A phenylalanine near the end of a helix, with an alanine on one side and a leucine on the other, formed a nonpolar patch within an otherwise highly charged site on the target, a Mor transcription activator family protein from Bilophila wadsworthia. A 64-residue minibinder was varied against this site. Each mutant was compared with the best design up to that point, termed the parent. All structures were computational predictions, and all outcomes were calculated from their interfaces rather than measured.

Target sequence: MSTYREESLPETLQDMSDRFGKPFVRHMIERFGGITLIIPAKSRKTRLARELCAFLGQDALSDFLHTYGGTRIYIPTLRRAKIRARDMNINAERDELARKGLSERALVARLATLHGLSERQVWRILKQPRTSDNREAAS

Starting binder sequence: MSFSSHTKKDLKAFEEYLEEIKDDKEELRFFISFLESLLKEEEDPENIKKIKKRLKLAKEALSQ

Structure prediction before any mutation:
């Protein structure tokens, strides 16, 4: 038994990768992850079309609009999956550092440096509900 | 995505796009960061030249 999300890109994004290359799809995921894009049916002066032209050039944009124009394309949030994995690692690392005797202030500062985040972001991540935090969950 | 297909006409379109987004500093920073990551991996001198030109323009737009 397999899941589509764990083994491959969604079919539309795999097609996009085959036609326009993996760097382009990486751009789309990083720029638009979690958003459903409305693709204009023709070459138009929309913000999306101009942004895509900036990255693809005019000839490749024409091909893109020919292939996907008039459709709605959901761009998956691999960024959200990466963020969730990062946050889980931060919580596990926090528990490890606390067992070693670091104060909360010291471990937050170290985690921020290690993960390239602000201390405010680290505090926000550590305050989010986990499976053991019953205050946020209705059970 | 290959910068070898980008022509001088595409540079003009890129300049027009920068003018459109010049007041959106977060979008400008995103484009700059992405172009810098592409530059790190690019080995073709002509593509490097094209990326560096676009980086210069985007950084000038950010400083305004």

In the starting model, the binder's N-terminal loop lay against target F20, F24, F55 and L56. Its first helix ran past the stretch from target R47 to Q58, while its second faced target H27, E30, R31 and F55.

The mutant Y17I came out behind in the prediction. In the parent, this first-helix tyrosine had rested against target R50, E51 and A54, whereas the mutant could not be placed reliably on the target. A short, branched isoleucine probably could not cover the same surface as the ring.

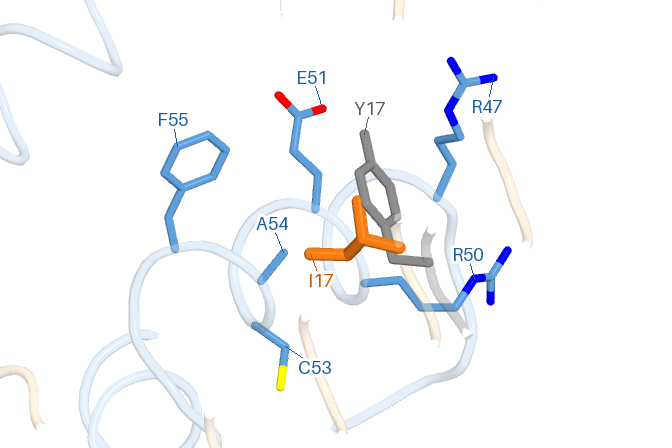
Y17I beside target R50, E51 and A54, with the old side chain gray, the new one orange and target residues blue. In every panel, a dashed line is a polar contact in that particular model; the text follows the consensus of the predictions, so the two can differ.

Together, E20K, E27A and F34L were predicted to be damaging. Binder E20 had formed a salt bridge with target R50, binder E27 had paired with target R31 and R47, and binder F34 had lain against target H27 and F55. No dependable binding mode emerged, and the loss could not be apportioned between the two acids and the ring.

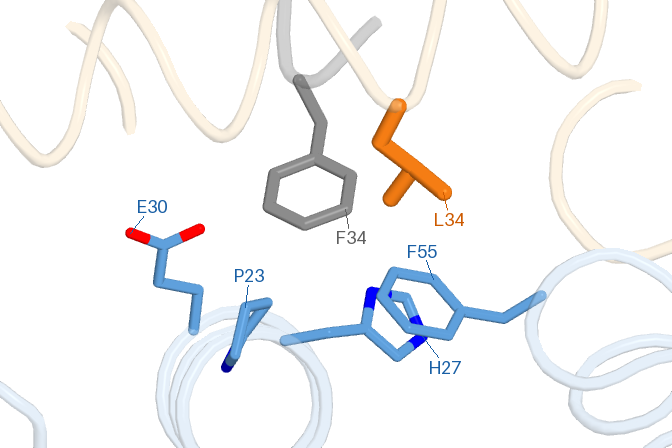
F34L with target P23, H27, E30 and F55.

F30A, in the second helix, also fell behind in the prediction. The phenylalanine had leaned on target E30 and R31, whose side chains offer nonpolar carbons beneath their charged tips. The mutant's position was uncertain, perhaps because a methyl group was too small to reach them.

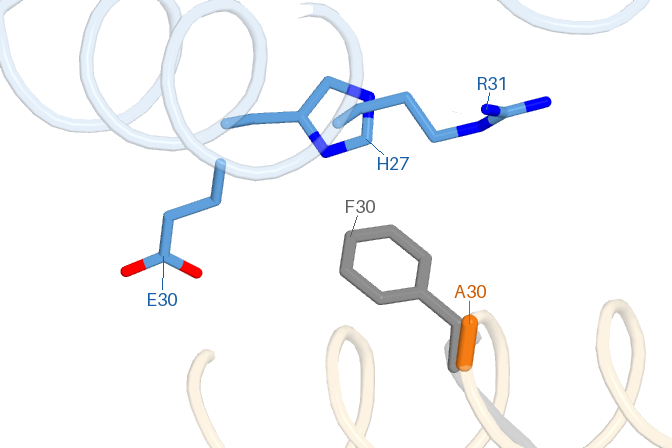
F30A with target H27, E30 and R31.

The pair F31L and E41V was predicted to be damaging and yielded no trustworthy complex. Both lay in the second helix, where binder F31 had met target F55 and binder E41 had only grazed target R26. Loss of the contact between the two rings was a plausible cause, although neither change was tested alone.

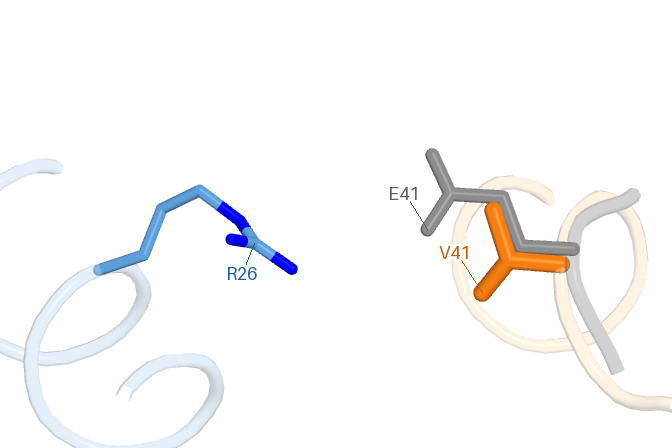
E41V near target R26.

With D10Q, the design came out behind in the prediction. The first-helix aspartate had sat against target G57 and hydrogen-bonded to the backbone of Q58. Glutamine is longer and uncharged, so it may have fitted this loop and helix start less well; the model was too uncertain to show its contacts.

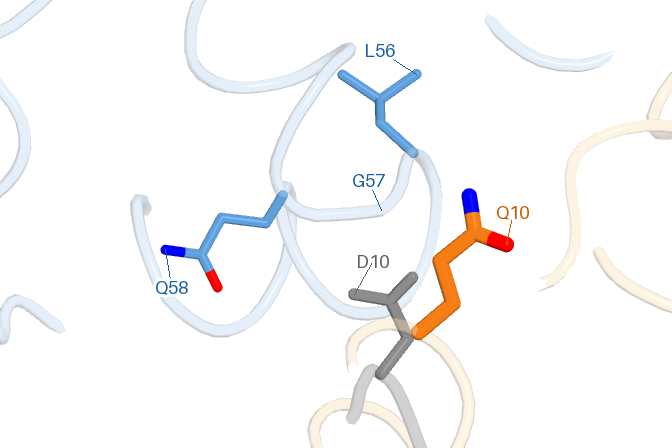
D10Q with target L56, G57 and Q58.

F30E was predicted to be damaging and left the docking unresolved. It replaced the ring lying on target E30 and R31 with an acid, which could attract the arginine but repel the glutamate. Taken with the alanine result, this suggested that the position needed some nonpolar bulk.

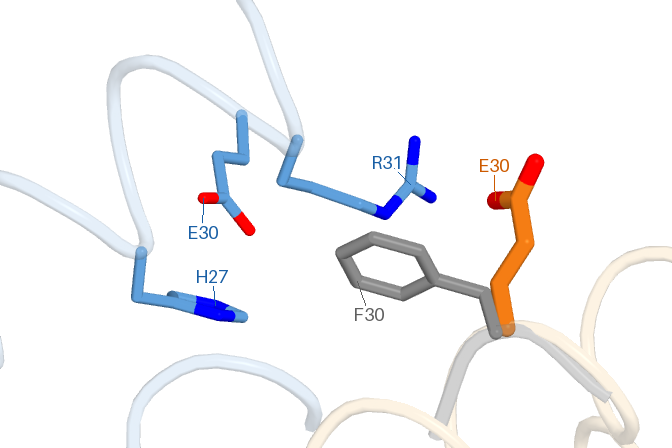
F30E with target H27, E30 and R31.

The combination of K9R, E27Y and E41L came out behind in the prediction, without a credible placement. Binder K9 and E41 had made only glancing contact with target Q58 and R26, respectively. Tyrosine at binder position 27 could not reproduce the salt bridges to target R31 and R47, but its share of the outcome was unknown.

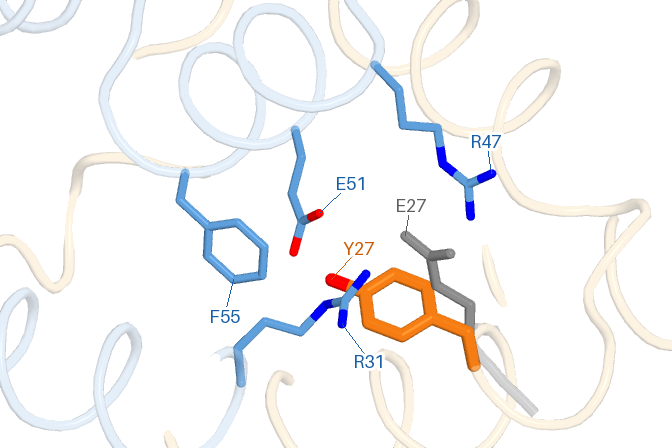
E27Y with target R31, R47, E51 and F55.

D10M with F30Q was likewise predicted to be damaging, and the arrangement of the chains was unclear. Methionine lacked the carboxylate that had engaged the backbone of target Q58, while glutamine put a polar group where a ring had covered target E30 and R31. Either change might have been enough.

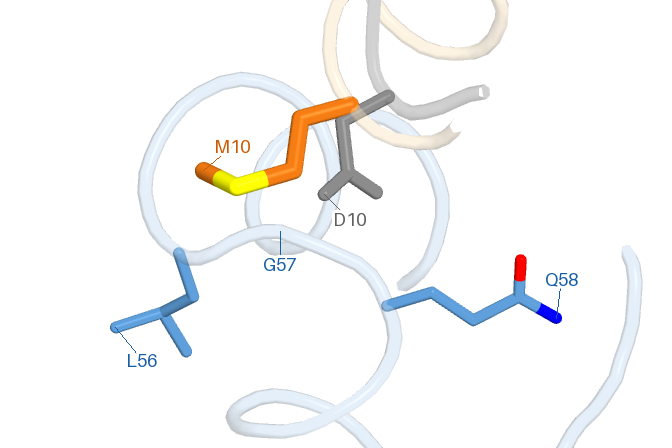
D10M with target L56, G57 and Q58.

A mutant carrying A13G, E20P and E27N came out behind in the prediction and could not be docked with any certainty. Binder A13 had only brushed target C53, but the two glutamates had supplied salt bridges to target R50, R31 and R47. Glycine and proline also tend to destabilize helices, so the first helix itself may have suffered.

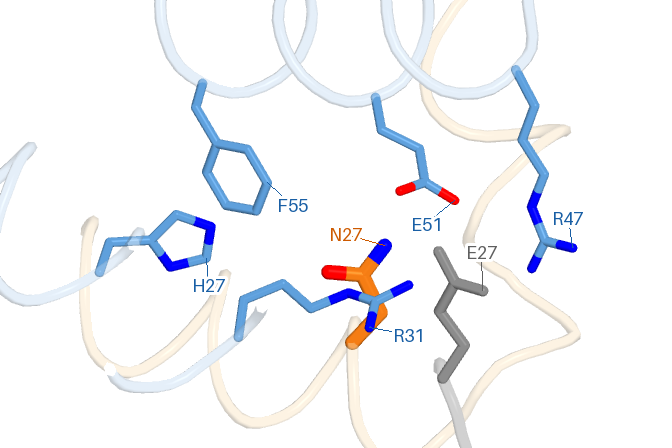
E27N with target H27, R31, R47, E51 and F55.

The single change I21A was predicted to be damaging. Near the end of the first helix, the isoleucine had rested on target R47. Alanine gave no reliable complex, possibly because it offered less surface to the arginine or less support to the binder's own fold.

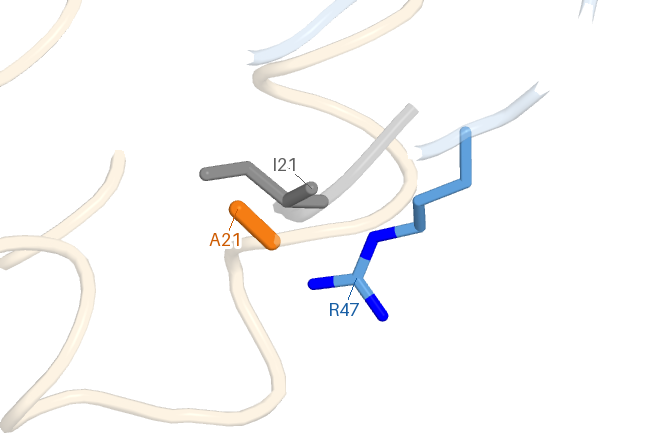
I21A beside target R47.

The charge reversal E27R came out ahead in the prediction and became the new parent. Early in the second helix, the glutamate had paired with target R31 and R47 but had also lain close to the like charge of target E51. Arginine instead formed a salt bridge with E51 and lay along R31, despite their shared positive charge. Turning repulsion from E51 into attraction may have outweighed the two lost pairings.

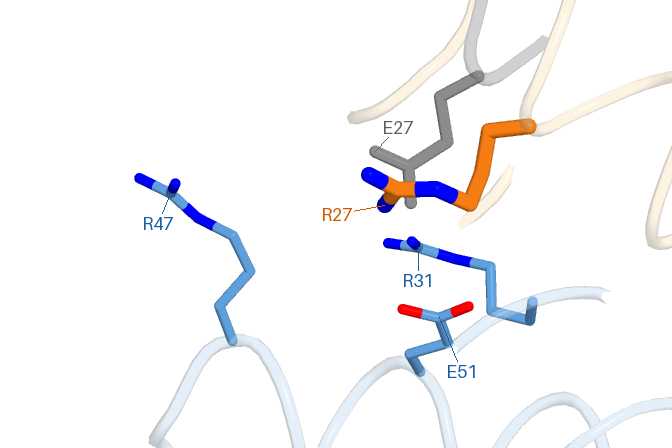
E27R with target R31, R47 and E51.

D10N combined with F31W was predicted to be severely damaging, and no convincing pose remained. Asparagine removed the charge beside the backbone of target Q58. Tryptophan enlarged a ring that, in this parent, fitted against target A54 and F55. Crowding there was one possible explanation, but the two effects were not separated.

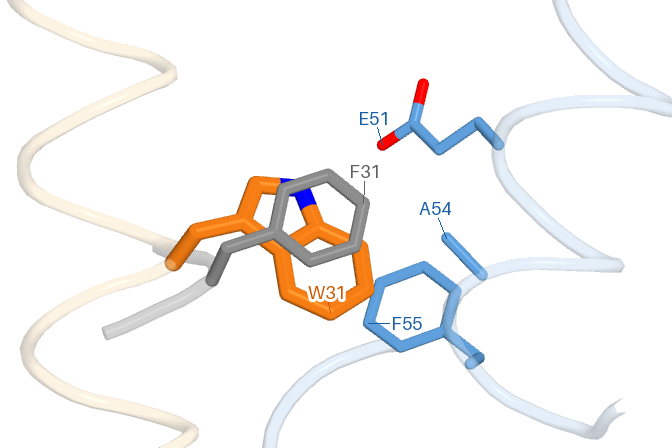
F31W with target E51, A54 and F55.

M1P was predicted to be tolerated, finishing about level with the parent, and was not retained. Proline kept the N-terminal contacts with target F20 and L56 but lost the backbone hydrogen bond to F20. Binder R27 also lost its contact with target R31 and its salt bridge to E51, a caution against treating that bridge as indispensable.

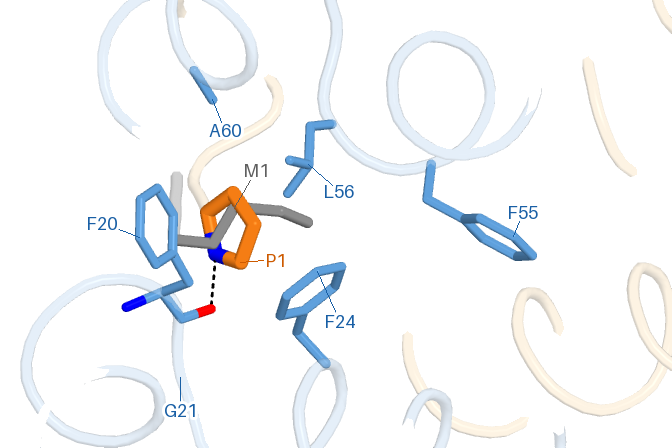
M1P with target F20, F24, F55 and L56.

With K9A, E16D and F30L, the design came out far ahead in the prediction, and all three were carried forward. Binder position 9 gave up a marginal contact with target Q58, and position 16 had no consistent partner before or after. Leucine at position 30 reached both target E30 and R31, where this parent's phenylalanine had reached only R31. Elsewhere, binder S5 met target D59 and binder S37 met target P23. The hydrogen bond from binder M1 to target F20 disappeared, as did the contacts of binder F14 with target A54 and binder Y17 with target R50. A flexible nonpolar side chain may have let the second helix settle better, but leucine could not be credited alone.

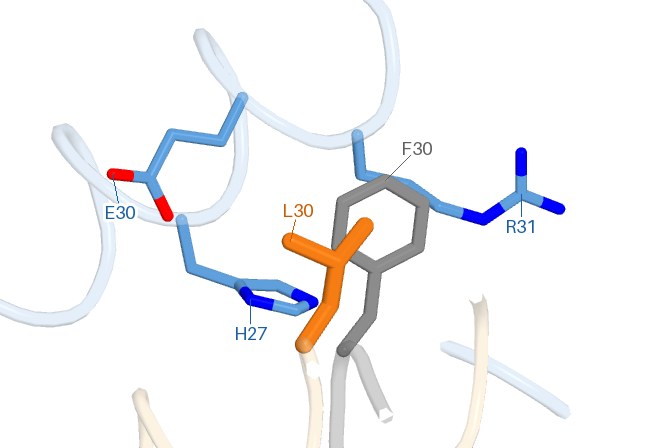
F30L with target H27, E30 and R31.

M1P together with A13Y was predicted to be advantageous, and this mutant became the parent. Proline only skimmed target F20 and G21, where methionine had rested on F20 and L56. Tyrosine extended from the first helix onto target C53 and Q58, a surface that alanine had scarcely reached. Binder H6 gained contact with target L56 and a hydrogen bond to the backbone of G57, and binder D10 gained one to target Q58, while binder E20 lost its salt bridge to target R50. Since M1P had been neutral in an earlier parent, the tyrosine was the likelier source of the gain.

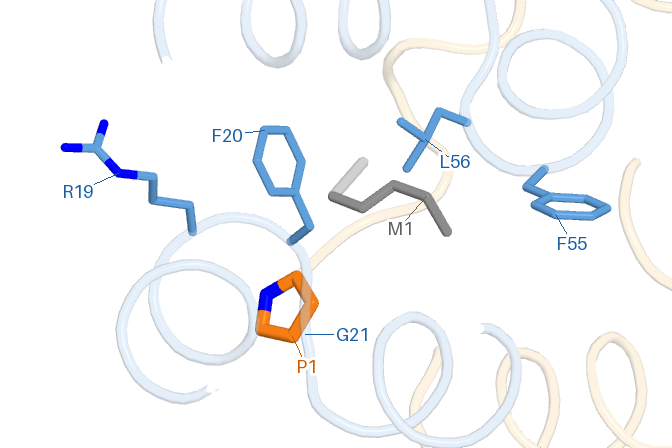
M1P with target R19, F20, G21, F55 and L56.

The reversion R27E, accompanied by S33K, came out behind in the prediction. Glutamate regained its salt bridges to target R31 and R47, along with its unfavorable proximity to E51. Lysine paired with target E30, where serine had made a backbone-mediated hydrogen bond to target R26. The first helix recovered contacts with target R50, including a salt bridge, but binder H6 and Y17 lost hydrogen bonds to target G57 and E51, respectively, and binder Y13 left target Q58. Extra salt bridges thus did not ensure a better design. The result agreed with the earlier preference for arginine, though S33K may have contributed.

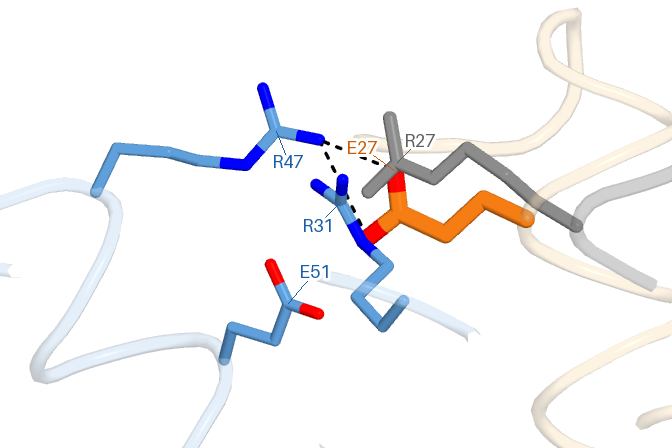
R27E with target R31, R47 and E51.

F3Y and K40E were jointly predicted to be damaging. Neither binder position had held a regular contact with the target. The tyrosine, in the N-terminal loop, came lightly against target R19 and F20, while the glutamate remained without a partner. Binder L30 gained a backbone-mediated hydrogen bond to target H27, and binder H6 lost its packing against target G57. These small shifts did not clearly explain the outcome.

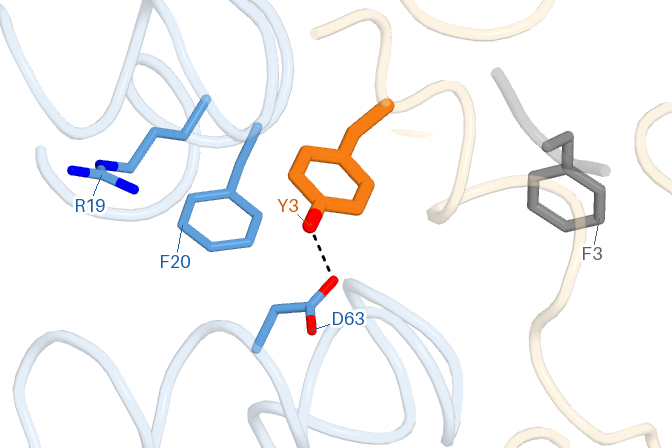
F3Y with target R19, F20 and D63.

On its own, F34L came out far behind in the prediction. The second-helix phenylalanine had lain among target P23, F24, H27 and F55. Leucine kept the other contacts but no longer reached F24, and binder H6 lost its hydrogen bond to the backbone of target G57. This largely aromatic hollow appeared to need the reach and flat face of a ring.

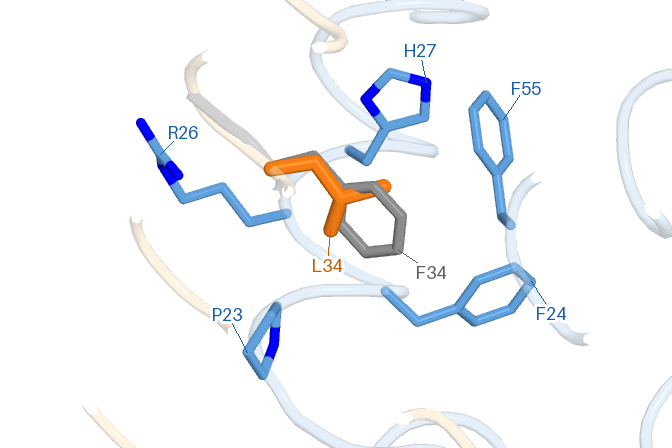
F34L with target P23, F24, H27 and F55.

The set Y13W, Y17K and E41F was predicted to be highly damaging, leaving the binder without a well-defined position. Binder Y13 had covered target C53 and Q58, and binder E41 had touched target P23. Binder Y17 had hydrogen-bonded to target E51 while lying across E51, A54 and F55. Losing that ring was a reasonable suspect, given Y17I, but the two bulkier replacements may also have mattered.

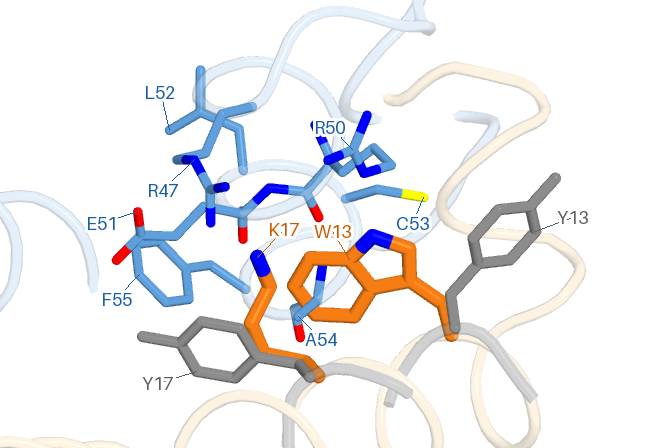
Y17K and Y13W with target R50, E51, C53, A54 and F55.

The best design overall therefore carried M1P, K9A, A13Y, E16D, E27R and F30L. It came out far ahead of the starting binder in the prediction, with a confidently modelled interface.

Final binder sequence: PSFSSHTKADLKYFEDYLEEIKDDKERLRLFISFLESLLKEEEDPENIKKIKKRLKLAKEALSQ

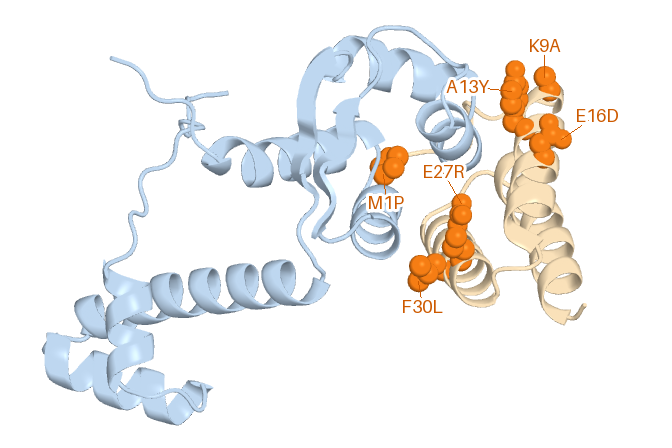
The final complex, with the target pale blue, the binder pale orange and the side chains that differ from the start as orange spheres.

Overall, the predictions favored a binder that surrounded target F55 with aromatic side chains. Binder F34 filled the hollow shared with target P23, F24 and H27, and binder Y17 covered target A54 and F55 while hydrogen-bonding to E51. Each fared worse when replaced singly by an aliphatic residue. Binder F31 completed this cluster, though its replacements were tested only alongside other changes. At the target loop, the predictions favored a short acid at binder position 10, bonded to the backbone of Q58, and probably tyrosine at position 13, over C53 and Q58. Binder S5 and H6 added hydrogen bonds to the backbone there.

Along the charged edge, the favored arrangement had arginine at binder position 27 facing target E51, a sizeable nonpolar residue such as leucine at position 30 against target E30, and isoleucine rather than alanine at position 21. The predictions argued against removing the rings at positions 17 and 34, putting glutamine at position 10, placing a very small or acidic residue at position 30, or accumulating salt bridges at the cost of an acid beside target E51.